# A nanobody against a DUF982 protein from Mesorhizobium

A surface that mixes carboxylates, hydrophobic side chains and exposed backbone makes conflicting demands on a binder. Its nonpolar groups gain from being covered, while its polar groups need new partners wherever water is displaced. The site examined here, on a DUF982 domain-containing protein from Mesorhizobium, posed that problem across a region of strand and loop and a neighbouring helix.

Target sequence: MTNKPFDRPITVDDPDVGRIEIASVREAMDYLSAVDWPFEDLLEKAIHTAEAALEGTCSTSDARDAFLKAARAANVVIFD

Starting nanobody: EVQLVESGGGLVQAGGSLRLSCVASGIDVSNNDMAWYRQPPGNERDWVATIIGEMLSYADSVKGRFTVSRDNAKNTLYLQMNSLEPEDTATYYCWDIRNRIWGQGTLVTVSS

Modelled complex:
Amino acid sequence: MTNKPFDRPITVDDPDVGRIEIASVREAMDYLSAVDWPFEDLLEKAIHTAEAALEGTCSTSDARDAFLKAARAANVVIFD
Amino acid sequence: EVQLVESGGGLVQAGGSLRLSCVASGIDVSNNDMAWYRQPPGNERDWVATIIGEMLSYADSVKGRFTVSRDNAKNTLYLQMNSLEPEDTATYYCWDIRNRIWGQGTLVTVSS
Repeated sequence: MTNKPFDRPITVDDPDVGRIEIASVREAMDYLSAVDWPFEDLLEKAIHTAEAALEGTCSTSDARDAFLKAARAANVVIFD
Repeated sequence: EVQLVESGGGLVQAGGSLRLSCVASGIDVSNNDMAWYRQPPGNERDWVATIIGEMLSYADSVKGRFTVSRDNAKNTLYLQMNSLEPEDTATYYCWDIRNRIWGQGTLVTVSS
């Protein structure tokens, strides 16, 4: 599947991984997989929406929003 | 059991280069997300660089000077450090994100 960039990047500051700029659907999926998450439902939604965006069945904006919801619920520091 | 062993530190003059190695056992470096941290003398451990999949991120203070890479055949993570400055003096640690394992560290001293 071809990677799809976000319209604008999301910067996260995570004590386990440092400060990361996430600029694409693939990068968001990679970060979601790298760390543990407290809310499995939000994680699953973020991953599912990212996969759908890569397949073209939803927008990259939808994937971006689902990622932000999971990250904010996990108290990840975000610069959006 | 996961173990990480750093090496390659030493004394180098400002402007010089050094390559650090982090040899892993118990995990495959190719399949694990990892990071480099450093602890300057008398200070807290600071984040340096991260590799997640193919995504690379660097602290602002090292961008353009440091490069992370993997050598899967040797199960090793590298940190190539160029244009070293005295402020880079620290003990450097590799970190396995998923398993939350530190290496023992390797000391880098940059003289002016």

All structures and changes in binding came from computation, and none was measured. Numbering runs sequentially along each chain, without an antibody scheme.

In the starting model, the nanobody's Tyr37, Trp47, Thr50, Ser57 and Trp95 made hydrogen bonds to the target backbone between Pro15 and Arg19. Its Trp47, Thr50, Ile52 and Ile97 surrounded target Val17, while Arg98 and Arg100 formed salt bridges with target Asp36 and Asp16, respectively. Each mutation was made on the baseline, the best design up to that point.

## Step 1: I52H

I52H greatly reduced predicted binding. In CDR2, Ile52 had rested against the target's Val17, Asp30 and Ala34, whereas the histidine variant could not be placed reliably. A flat, polar ring probably suited this partly hydrophobic spot poorly.

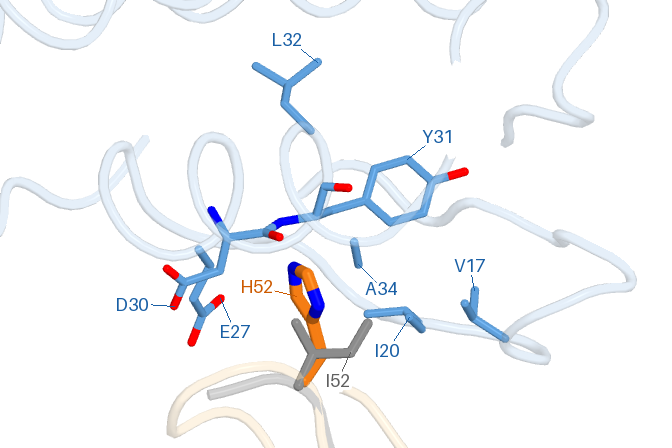
I52H superimposed on the earlier pose near target Val17, Asp30 and Ala34, with the old side chain gray, the new one orange and target residues blue. Each close-up shows one of several predicted models, with close polar atoms joined by dashes; some don't hold up in repeat predictions, and the text doesn't count them.

## Step 2: S57Y

S57Y was superior by the score and became the baseline. The CDR2 serine's hydrogen bond to the backbone of target Arg19 gave way to one between tyrosine and target Glu27, while packing on target Ile20 persisted. Nanobody Trp47 gained contact with Ile20 and Trp95 with Asp16, although Thr50 and Ile52 lost their packing on Val17. Tyrosine plausibly helped by covering a hydrophobic residue while reaching a carboxylate.

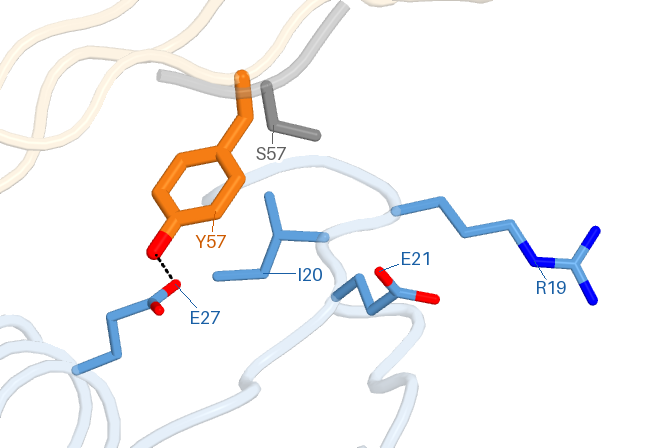
S57Y beside target Arg19, Ile20 and Glu27.

## Step 3: I52P

With I52P, predicted binding fell sharply. Ile52 now lay against target Asp30 and Ala34, and its replacement left no dependable model of the complex. Proline has less reach and restricts the backbone, either of which could have disturbed CDR2.

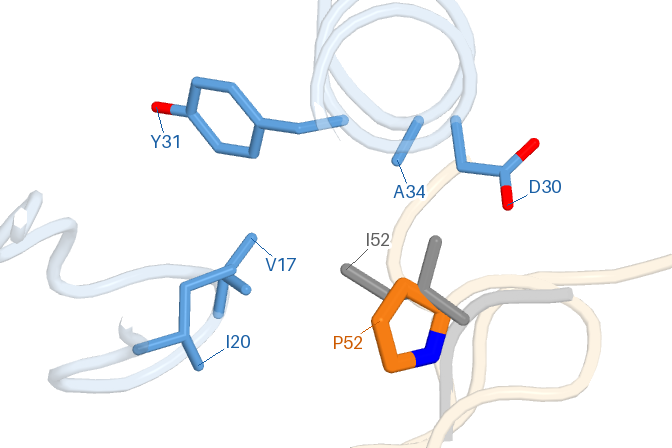
I52P overlaid on the earlier pose near target Asp30 and Ala34.

## Step 4: R98Y

R98Y proved far inferior by the score. Arg98, in CDR3, had combined its salt bridge to target Asp36 with a hydrogen bond to the backbone of target Ser33. Tyrosine made neither and only grazed Ala34 and Asp36, while nanobody Trp47 lost its packing on Val17. The large ring may have been awkward to accommodate.

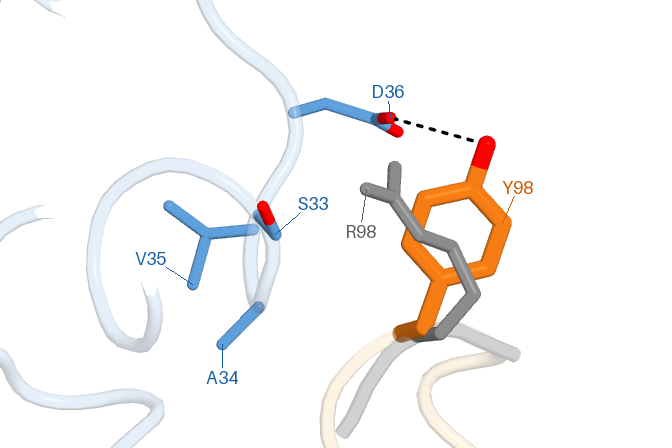
R98Y near target Ser33, Ala34 and Asp36.

## Step 5: T50K

T50K caused a large reduction in predicted binding. Thr50 of CDR2 had made a hydrogen bond to the backbone of target Val17; with lysine, the binding arrangement became uncertain. A long, charged chain was probably a poor substitute for a compact hydroxyl group so near the backbone.

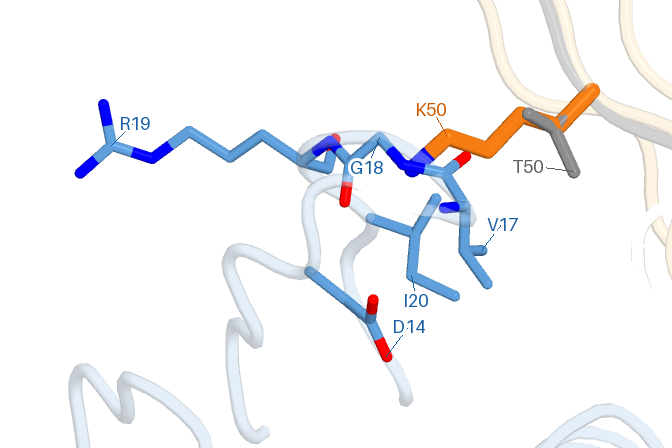
T50K superimposed on the earlier pose beside target Val17, Gly18 and Arg19.

## Step 6: I52N

For I52N, predicted binding was much reduced. No trustworthy pose emerged to replace the one in which isoleucine met target Asp30 and Ala34. Asparagine is fairly similar in size but polar, suggesting that this position needed a hydrocarbon surface.

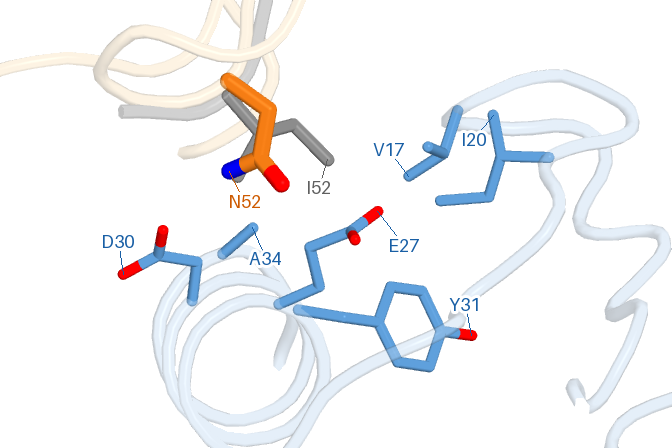
I52N overlaid on the earlier pose near target Val17, Asp30 and Ala34.

## Step 7: I97T

I97T was inferior by the score, and by a wide margin. Ile97 of CDR3 had packed against target Val17, but the threonine's contacts could not be established. Threonine retains the branching while being shorter and more polar, so it may have covered the valine inadequately.

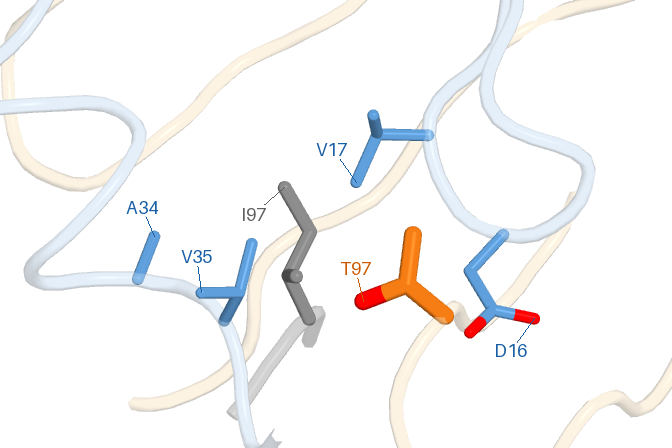
I97T near target Val17 and Ala34.

## Step 8: R98H

Predicted binding improved with R98H, which joined S57Y in the baseline. Histidine gave up the arginine's bonds to target Ser33 and Asp36 and only brushed Ala34 and Asp36, much as tyrosine had. The contacts therefore did not explain the gain. Its smaller ring may have fitted more easily, and the salt bridge was evidently dispensable.

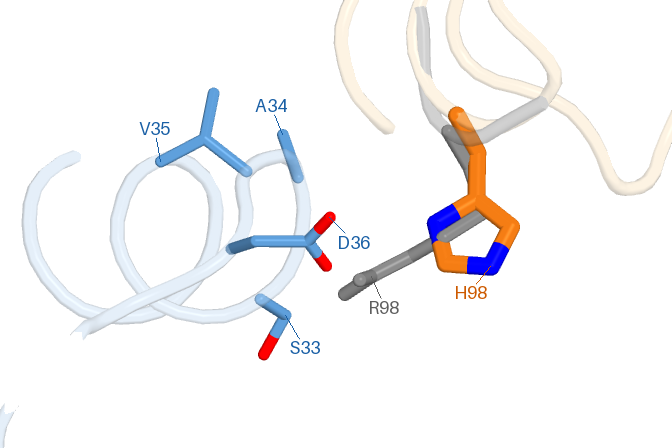
R98H beside target Ser33, Ala34 and Asp36.

## Step 9: Y57W

The Y57W variant scored far below the baseline. Tryptophan packed against target Ile20 and Glu27 and made a hydrogen bond to the backbone of Glu21, while nanobody His98 settled against Ala34. Tyrosine's hydrogen bond to Glu27 disappeared, however, and the added contacts apparently could not offset that loss or the greater bulk.

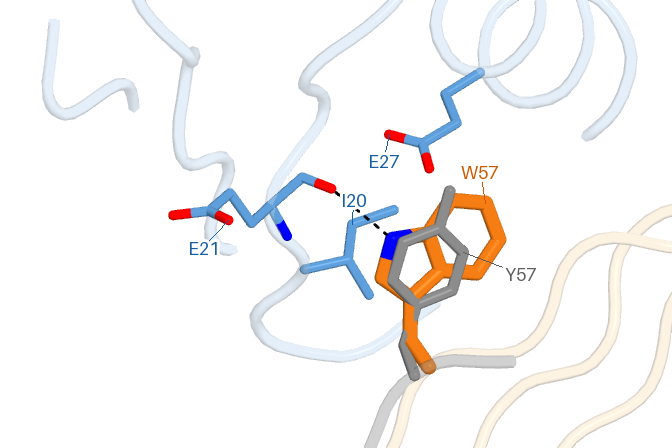
Y57W near target Ile20, Glu21 and Glu27.

## Step 10: Y57L

Y57L lowered predicted binding substantially, and the complex could not be modelled with confidence. Leucine might in principle have covered target Ile20, but it lacked both the aromatic ring and the hydroxyl that had reached target Glu27.

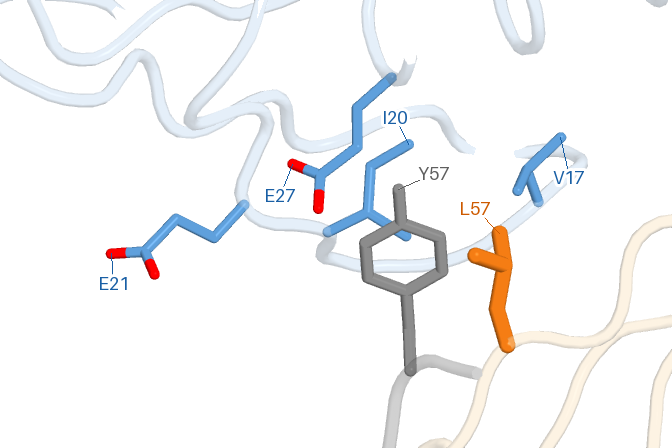
Y57L beside target Ile20 and Glu27.

## Step 11: I97L

After I97L, predicted binding was greatly reduced. The packing of Ile97 on target Val17 had no reliably modelled counterpart. Because leucine is an equally hydrophobic isomer, the result suggested that side-chain shape mattered here as well as polarity.

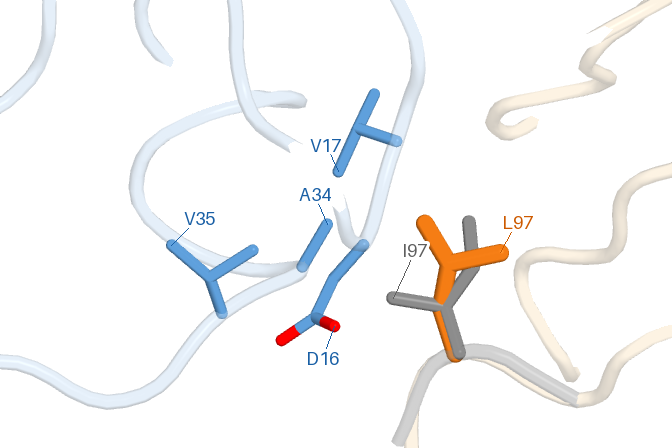
I97L superimposed on the earlier pose near target Val17 and Ala34.

## Step 12: I52L

I52L improved predicted binding and was carried forward with S57Y and R98H. Whereas isoleucine had met target Asp30 and Ala34, leucine packed against Val17 and Tyr31, and nanobody Thr50 regained its packing on Val17. Moving the branch one carbon outward apparently directed the side chain toward more hydrophobic partners. The same isomer exchange thus had opposite effects at positions 52 and 97.

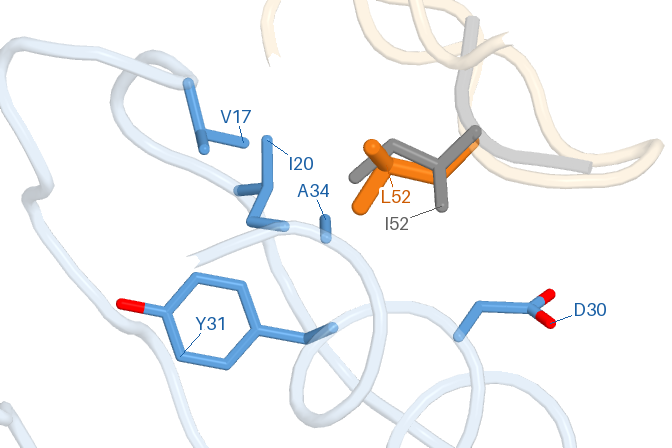
I52L among target Val17, Asp30, Tyr31 and Ala34.

## Step 13: D33T

By the score, D33T was markedly inferior. Asp33, in CDR1, had only skimmed target Asp30 and Ala34, yet threonine left the pose uncertain. Such slight contacts did not account for the loss, and an effect on the nanobody's own loops remained possible.

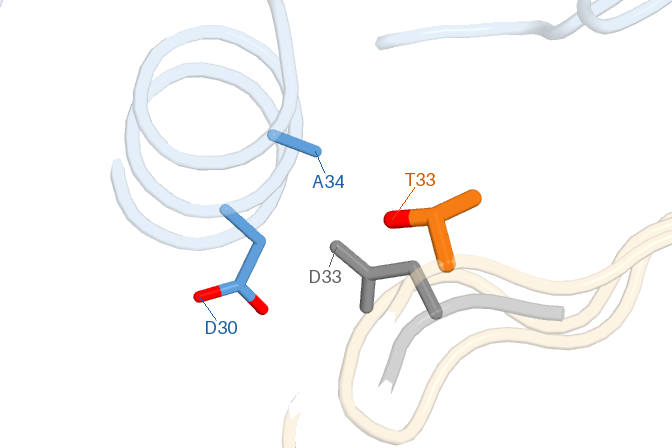
D33T near target Asp30 and Ala34.

## Step 14: G53M

A steep drop in predicted binding followed G53M. Gly53 of CDR2 had made only glancing contact with target Asp30, and the variant yielded no credible pose. Methionine may have crowded the helix or opposed a loop conformation available to glycine.

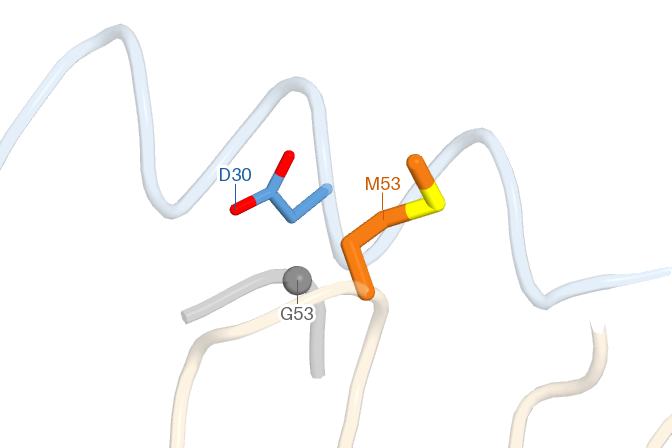
G53M beside target Asp30.

## Step 15: I97R

I97R left the design far inferior by the score. Ile97 by then packed against both target Val17 and Ala34, whereas the arginine variant could not be positioned with any certainty. A bulky cation probably fitted poorly between these nonpolar residues, despite the carboxylates nearby.

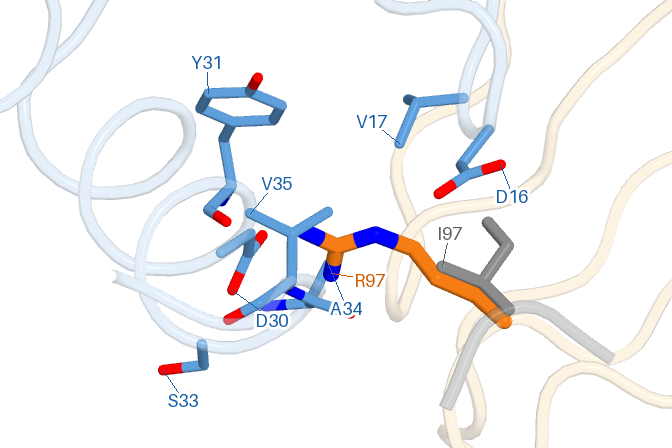
I97R overlaid on the earlier pose near target Asp16, Val17 and Ala34.

## Step 16: Y57R

Y57R strongly reduced predicted binding. Arginine kept the packing on target Ile20, replaced the hydrogen bond to Glu27 with a salt bridge and bonded to the backbone of Glu21; nanobody Leu52 also gained contact with Ala34. These contacts did not explain the loss, though the cost of ordering and desolvating a flexible, charged chain may have contributed.

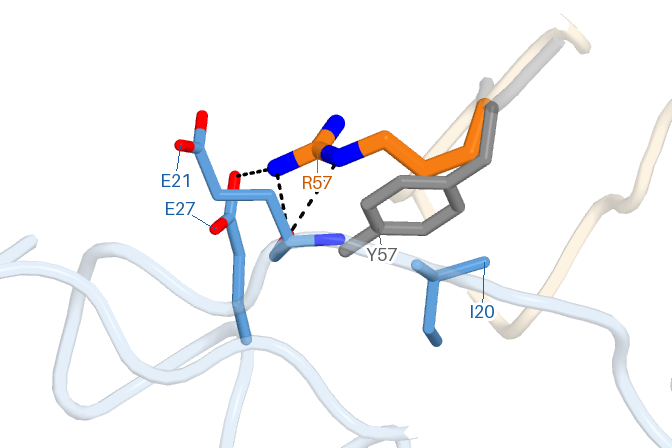
Y57R near target Ile20, Glu21 and Glu27.

## Step 17: Y57L

Y57L, now made on the baseline containing Leu52, was again far inferior by the score. No reliable pose replaced the one in which tyrosine engaged target Ile20 and Glu27. The change at position 52 had evidently not made an aliphatic residue sufficient at 57.

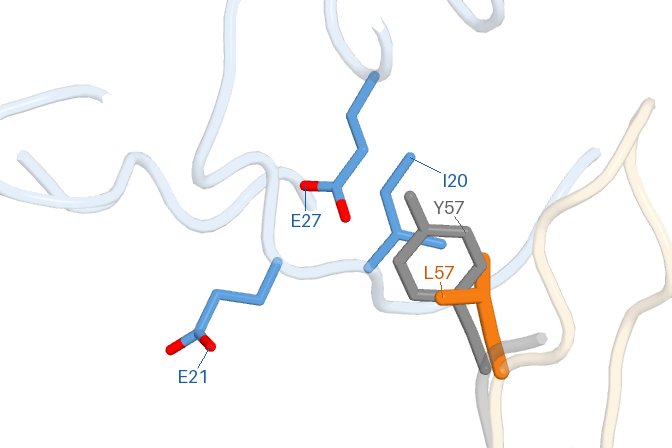
Y57L beside target Ile20, Glu21 and Glu27.

## What the target asked of a binder

The best design carried I52L, S57Y and R98H. Its interface was modelled with confidence, and its predicted binding was greatly improved over the start.

Final nanobody: EVQLVESGGGLVQAGGSLRLSCVASGIDVSNNDMAWYRQPPGNERDWVATILGEMLYYADSVKGRFTVSRDNAKNTLYLQMNSLEPEDTATYYCWDIHNRIWGQGTLVTVSS

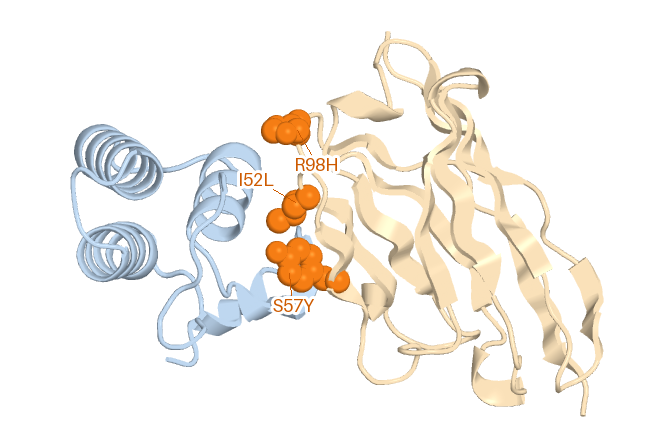
The whole final complex, with the target pale blue, the nanobody pale orange and the side chains changed by I52L, S57Y and R98H as orange spheres.

The predictions favored closely fitted hydrocarbon around target Val17, with leucine at nanobody position 52 also reaching Tyr31 and isoleucine at 97 also reaching Ala34. Position 57 was best served by tyrosine, whose ring and hydroxyl could address Ile20 and Glu27 together. At 98, histidine, which finally packed against Ala34, was preferred to arginine or tyrosine.

Thr50 supplied a compact hydrogen-bonding partner for the target backbone, alongside Tyr37, Trp47 and Trp95. Met55 lay against target Glu27, and Arg100 paired with target Asp16. Of these nanobody residues only Thr50 was varied, so the importance of the others rested on modelled contacts alone.

The predictions argued against polar residues or proline at 52, against the replacements tried at 97, and against disturbing Asp33 or Gly53. They also disfavored added positive charge at 50, 57 or 97, however acidic the site. On balance, they favored side chains matched to the local shape over extra bulk or additional salt bridges.